A phenylalanine on one strand of the target, a GRAM domain-containing protein, lay at the heart of the site, surrounded by side chains of a nanobody. Every structure here was computed, and every statement about binding is a prediction rather than a measurement.

Target: MAKFQLSPGETLIGSGMMSIYLKQGLSKKPFQGNIYITNQRACFKISMMPGALDMDLPLEDIRGFSVSGVAIFTQVTIHSRTGENYSFTGFPAKKLQGWLMQLGVQKL

Starting nanobody: EVQLVESGGGVVQPGRSLRLSCAASGFTFGFYEDHWVRQAPGKGLEWIGNIGYLGNTAYNPSLKSLVTISRDDSTNTLYLQMNSLRAEDTAIYYCARLVFTDDGGFKPYWGKGTLVTVSS

Structure prediction before any mutation:
Amino acid sequence: MAKFQLSPGETLIGSGMMSIYLKQGLSKKPFQGNIYITNQRACFKISMMPGALDMDLPLEDIRGFSVSGVAIFTQVTIHSRTGENYSFTGFPAKKLQGWLMQLGVQKL
Amino acid sequence: EVQLVESGGGVVQPGRSLRLSCAASGFTFGFYEDHWVRQAPGKGLEWIGNIGYLGNTAYNPSLKSLVTISRDDSTNTLYLQMNSLRAEDTAIYYCARLVFTDDGGFKPYWGKGTLVTVSS
Repeated sequence: MAKFQLSPGETLIGSGMMSIYLKQGLSKKPFQGNIYITNQRACFKISMMPGALDMDLPLEDIRGFSVSGVAIFTQVTIHSRTGENYSFTGFPAKKLQGWLMQLGVQKL
Repeated sequence: EVQLVESGGGVVQPGRSLRLSCAASGFTFGFYEDHWVRQAPGKGLEWIGNIGYLGNTAYNPSLKSLVTISRDDSTNTLYLQMNSLRAEDTAIYYCARLVFTDDGGFKPYWGKGTLVTVSS
């Protein structure tokens, strides 16, 4: 079973339960899991599914993040330098923004 | 025409439990995430929790031990079970369905709300 583990010298900045939006076939679907922001990377693991992390994005590969949403439903999107976009919703969306800004990630 | 209709609200004594229902109709093909949200008198909207497309749930940490969200796909009905109710749980309770779009966004649909009053 895959569990989130810190590398040597890595410290956890914050974590929380969110939904990630992943393309599966012809449509995007929400998958609930946990986001982990460390001093080295942004990671996500879908709950109750074995295997590798579903997102493992070193800070140097993060171009920035953007925020969208309607009413109380906030979406945070992390943009990679290689063009991948990872969108998240959930209760800790405001905290996620803060953790990324603490690490110098630009709000786009 | 899509529609969400909450029911099950009313006056309830402190310490009791109450189950709210949200009947969804008119939604065609799509992927969605269903939410419960409440608004106490004079307060802003407070998120209670959700149930995702695959049935996983998440809750506001301050309410986690008091509420349970479930969904019956055969009747297209969302439920909120609330336990050990207190006067501070008096609020209008809304269900909302987020329908995901192919471009990576979503559109929220709201019910009209159902009033719960916790009172001796």

Numbering is sequential along each chain and follows no antibody scheme. Each step mutated the incumbent, the best nanobody so far, and was compared with it.

## Step 1: CDR1 and CDR2

Phe31Ser removed a ring resting on target Lys29, and Asn50Leu replaced an amide hydrogen-bonded to target Gln32. Predicted binding was unchanged, and neither was kept. The serine touched target Lys29 and Pro30, while the leucine only grazed Gln32, suggesting that neither the ring nor the bond was essential.

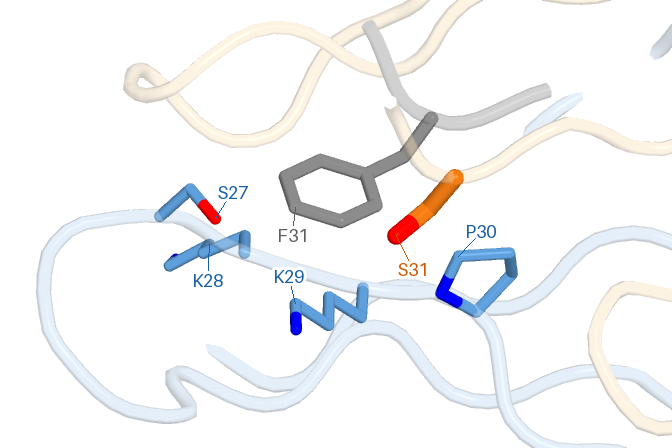
Phe31Ser is shown near target Lys29 and Pro30, with the old side chain gray, the new orange and the target blue. The close-ups each come from a single predicted structure, whose polar contacts are dashed; only those that persist from model to model count as bonds in the text.

## Step 2: Position 108

Pro108Val replaced a CDR3 proline lying against target Val70. Predicted binding held level, so the incumbent stayed. The valine also reached target Phe73, the central phenylalanine, without evident benefit.

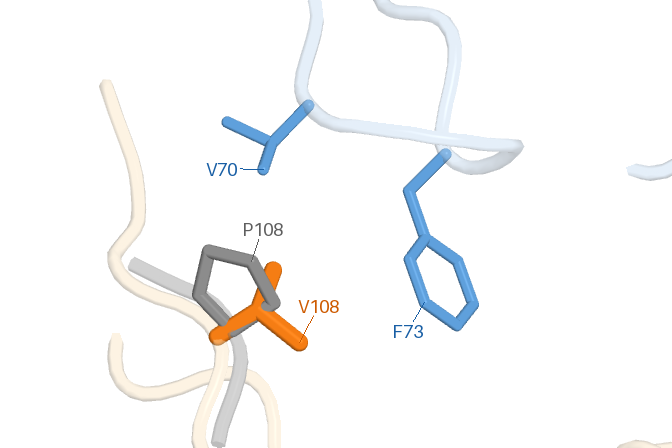
Pro108Val appears beside target Val70 and Phe73.

## Step 3: Position 102

Asp102Ser removed a CDR3 charge that skimmed target Leu26 and Ser27. With predicted binding unchanged, it was dropped. The serine merely brushed target Lys28, as might suit a peripheral position.

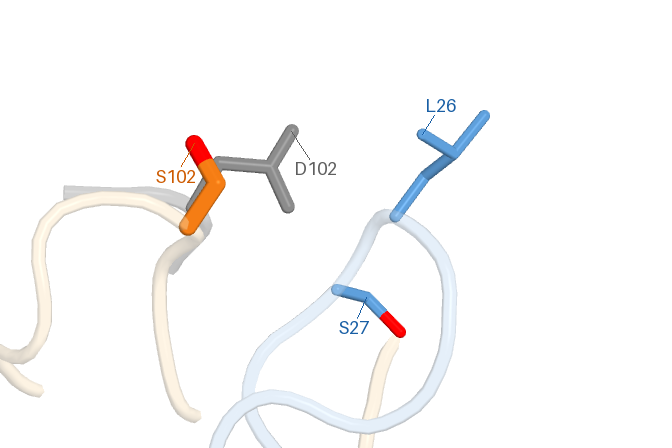
Asp102Ser is drawn with target Leu26 and Ser27.

## Step 4: Two CDR1 positions

Glu33Leu removed a hydrogen-bond partner of target Ser19, and His35Trp enlarged a ring touching target Phe73. Predicted binding was weaker, and the pair was discarded. No reliable pose emerged, so lost hydrogen bonding and crowding remained only possible explanations.

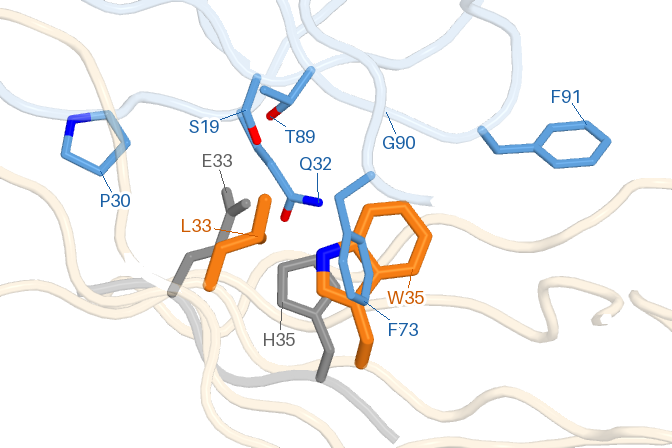
Glu33Leu and His35Trp appear with target Ser19 and Phe73.

## Step 5: Positions 57 and 108

Thr57Ser trimmed a CDR2 residue grazing target Met17 and Gln32, while Pro108Met lengthened the side chain on target Val70. The pair reduced predicted binding and was rejected. Without a trustworthy pose, neither mutation could be singled out.

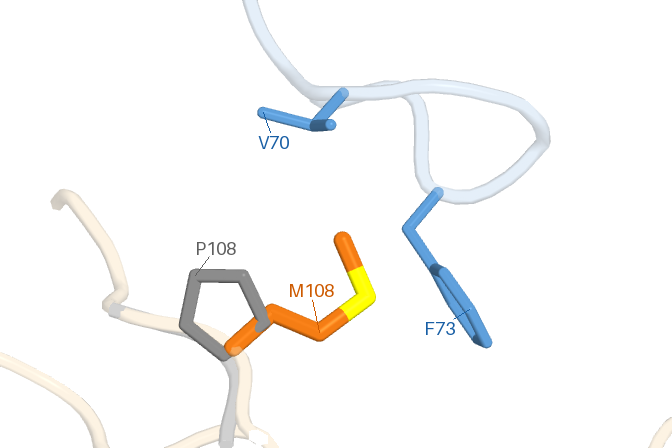
Pro108Met is shown with target Val70 and Phe73.

## Step 6: Positions 35 and 57

His35Leu replaced the histidine on target Phe73, and Thr57Asn altered the marginal contact with target Met17 and Gln32. Predicted binding was reduced, leaving the incumbent in place. The pose was too uncertain to reveal why.

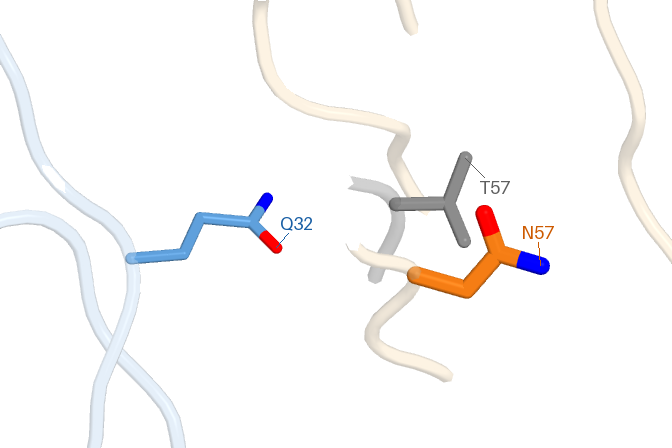
Thr57Asn appears near target Gln32.

## Step 7: Position 56

Asn56Ile put a branched hydrocarbon where a CDR2 amide had rested on target Gln32. Predicted binding improved, making this the incumbent. The isoleucine touched target Met17 and Gln32 and hydrogen-bonded to the latter through its backbone. Elsewhere, binder Asp102 gained a backbone bond with target Lys28, while binder Asn50 lost its bond to Gln32. Nonpolar packing beside the methionine plausibly helped.

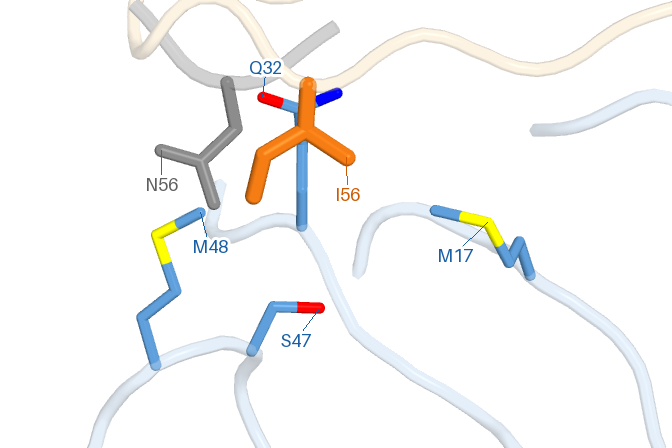
Asn56Ile is drawn with target Met17 and Gln32.

## Step 8: Two CDR3 positions

Gly104Glu added a charge where the backbone bonded to target Gln75, and Phe106Ile removed a ring spanning target Val70, Phe73, Gln75 and Thr89. Predicted binding was unchanged, and neither was retained. The glutamate formed a salt bridge with target Lys28, but the isoleucine reached only Phe73 and Thr89. A gain may have offset a loss.

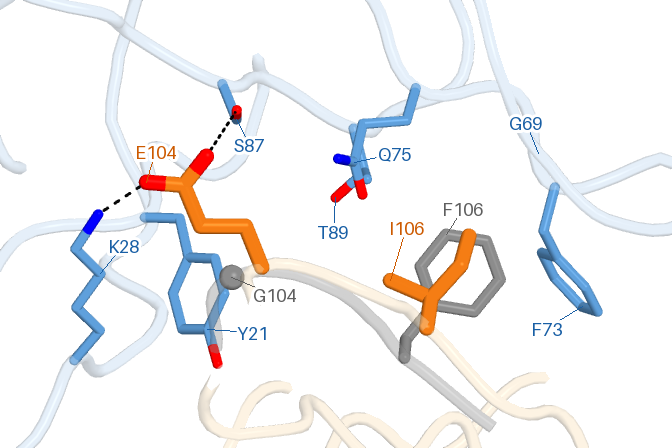
Gly104Glu and Phe106Ile appear with target Lys28, Phe73 and Thr89.

## Step 9: Positions 31 and 104

Phe31Tyr added a hydroxyl to the ring on target Lys29 and Pro30, while Gly104Asp replaced the glycine bonded to target Gln75. The incumbent stayed, as predicted binding was similar. A hydrogen bond to target Lys29 and a salt bridge to Lys28 formed, perhaps cancelled by the loss of two CDR3 backbone bonds to the target.

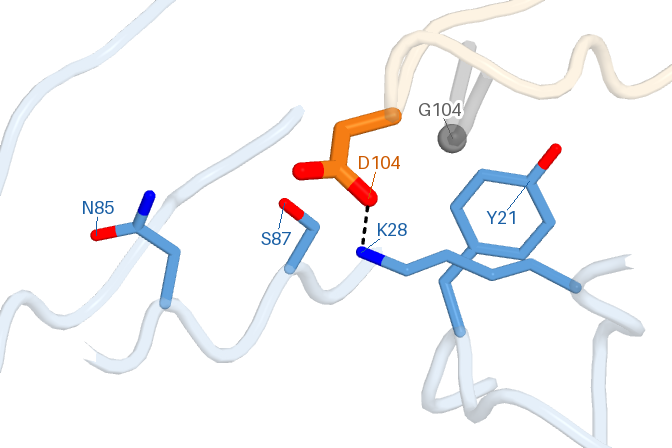
Gly104Asp is shown near target Tyr21 and Lys28.

## Step 10: Positions 29 and 56

Phe29Ser changed a CDR1 residue with no lasting target contact, and Ile56Asn reverted the isoleucine on target Met17 and Gln32. Predicted binding was weaker, so both were dropped. The asparagine kept the backbone bond to Gln32 but lost Met17. That fitted a role for nonpolar packing, although the serine might also have unsettled CDR1.

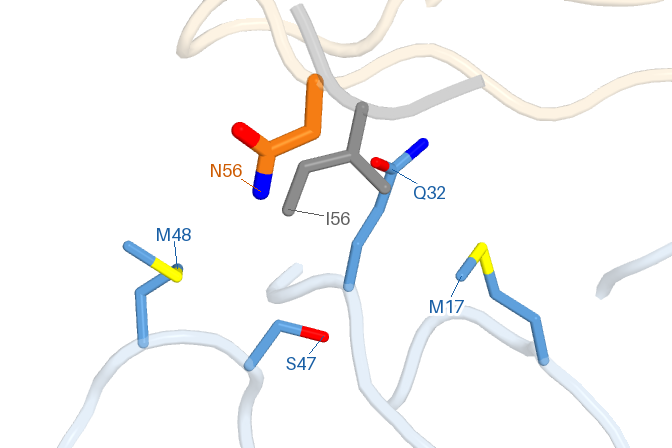
Ile56Asn appears beside target Met17 and Gln32.

## Step 11: Two valines

Leu54Val shortened a CDR2 residue skimming target Gln32, and Gly104Val replaced the glycine bonded to target Gln75. Predicted binding hardly moved, and neither was kept. Each valine only brushed that same partner, suggesting that the Gln75 bond was dispensable here.

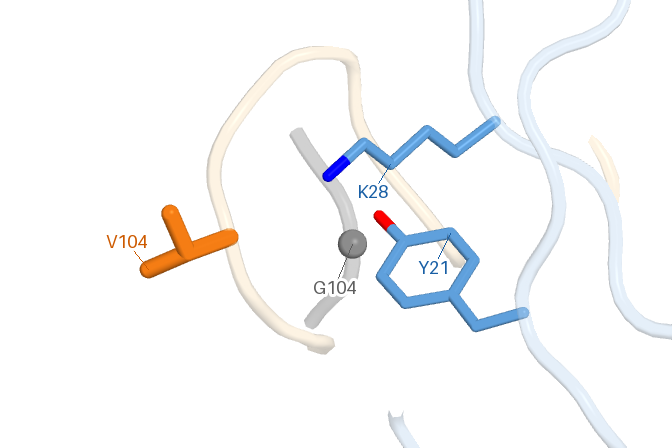
Gly104Val is drawn with target Tyr21 and Lys28.

## Step 12: Position 101

Thr101Glu changed a CDR3 residue whose backbone bonded to target Tyr21. Predicted binding was unchanged, and threonine stayed. The bond survived, presumably because it did not require a particular side chain.

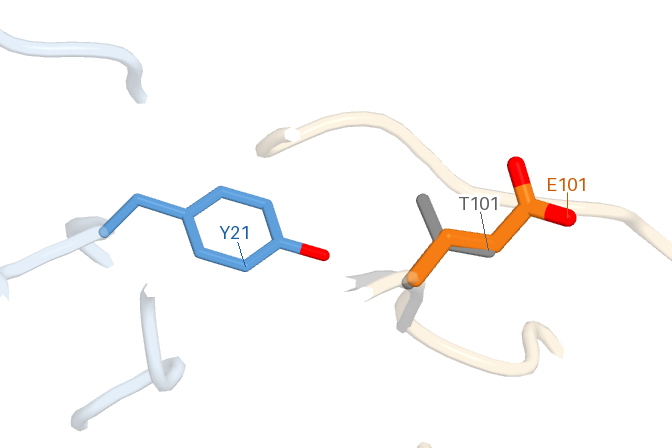
Thr101Glu appears beside target Tyr21.

## Step 13: Two phenylalanines

Phe31Tyr again modified the ring on target Lys29 and Pro30, now with Phe100Val, which shrank a CDR3 residue on target Tyr21 and Pro30. Predicted binding was far stronger, and both entered the incumbent. The tyrosine lay against target Ser27 and Lys29, while the valine kept its predecessor's partners and added Lys28. The smaller residue may have let the loops settle better, but it was never tested alone.

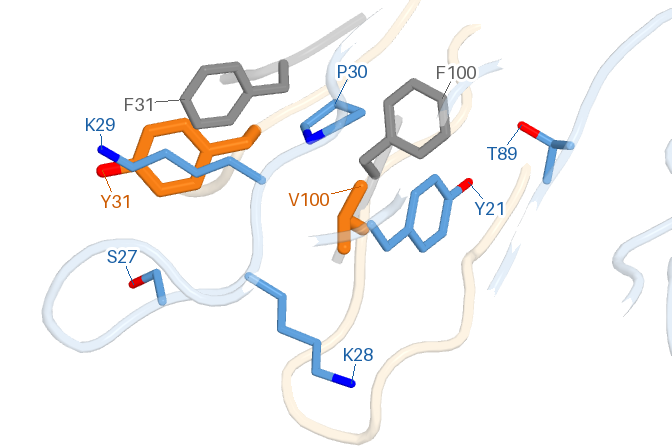
Phe100Val and Phe31Tyr are shown with target Tyr21 and Ser27 through Pro30.

## Step 14: Position 53

Tyr53Trp enlarged a CDR2 ring resting on target Pro30. Predicted binding stayed level, so it was set aside. The tryptophan covered target Lys29, Pro30 and Phe31 and bonded to the Pro30 backbone, a reminder that extra contacts need not strengthen a prediction.

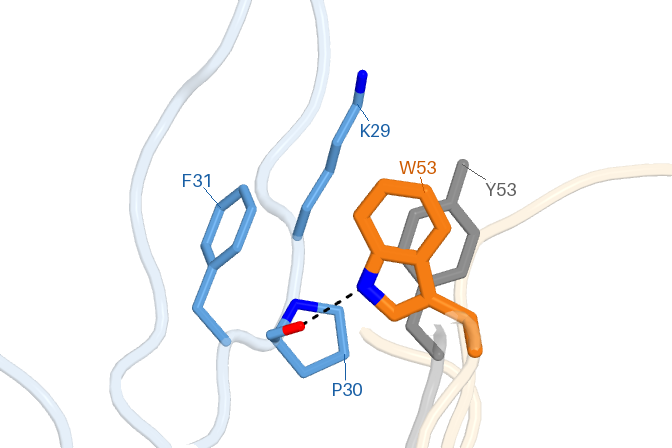
Tyr53Trp appears with target Lys29, Pro30 and Phe31.

## Step 15: Positions 98 and 104

Leu98Phe enlarged a CDR3 residue on target Phe73, and Gly104Gln replaced the glycine bonded to target Gln75. Predicted binding was sharply reduced, and both were rejected. The glutamine made no lasting contact, and although the new ring touched Phe73, binder Ala96 no longer did. Since position 104 had tolerated other substitutions, crowding at 98 seemed the likelier cause.

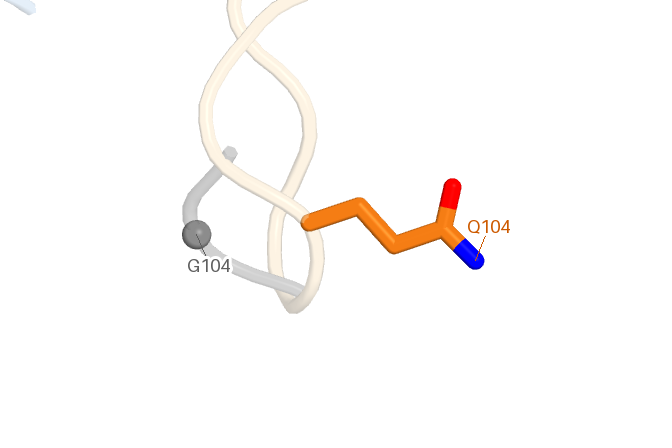
Gly104Gln is shown with the old binder overlaid on the new pose and no target residue close enough to draw.

## Step 16: Positions 35 and 98

His35Ile and Leu98Gln changed two residues flanking target Phe73. Predicted binding was much weaker, so the incumbent stood. Both replacements still touched the ring, but binder Asn50 lost its bond to target Gln32, and binder Tyr53 left target Pro30. Burying a polar amide may have been costly, though losing the histidine could also have mattered.

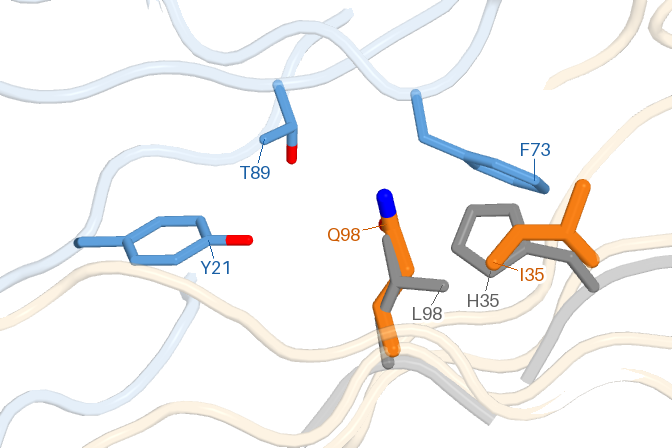
Leu98Gln and His35Ile appear with target Tyr21, Phe73 and Thr89.

## Step 17: Positions 53 and 108

Tyr53Trp and Pro108Val together replaced residues on target Pro30 and Val70, respectively. Predicted binding was improved, and both were kept. The tryptophan again spanned target Lys29 through Phe31 and bonded to the Pro30 backbone, while the valine touched target Val70 and Phe73. Each had been neutral alone, the valine on an earlier incumbent, so small gains may have added up.

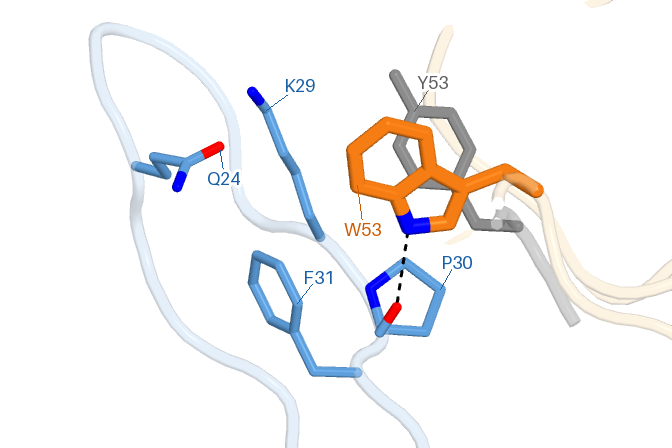
Tyr53Trp is drawn with target Gln24, Lys29, Pro30 and Phe31.

## The resulting design

The best design carried Phe31Tyr, Tyr53Trp, Asn56Ile, Phe100Val and Pro108Val. Its interface was confidently modelled, and its predicted binding was far stronger than at the start.

Final nanobody: EVQLVESGGGVVQPGRSLRLSCAASGFTFGYYEDHWVRQAPGKGLEWIGNIGWLGITAYNPSLKSLVTISRDDSTNTLYLQMNSLRAEDTAIYYCARLVVTDDGGFKVYWGKGTLVTVSS

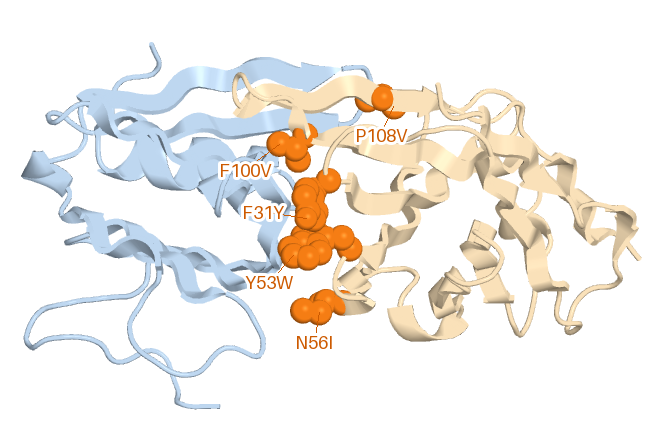
The final complex shows the target in pale blue and the binder in pale orange, with mutated side chains as orange spheres.

The predictions favored a largely nonpolar enclosure for target Phe73, built from binder His35, Val37, Ala96, Leu98, Phe106, Val108 and Trp110, with framework residues also covering target Ile72 and Phe91. Near target Met17 and Gln32, they preferred hydrophobic isoleucine to asparagine at binder position 56. Along target Ser27 through Phe31, they favored aromatic binder Tyr31 paired with compact Val100, and a broad Trp53 when Val108 accompanied it.

New salt bridges to target Lys28 brought no net predicted gain. The changes to avoid were those replacing binder His35 or making Leu98 bulkier or polar and, more tentatively, those altering Glu33 or Thr57 or placing methionine at 108. All were tested only in pairs, and every such pair weakened predicted binding.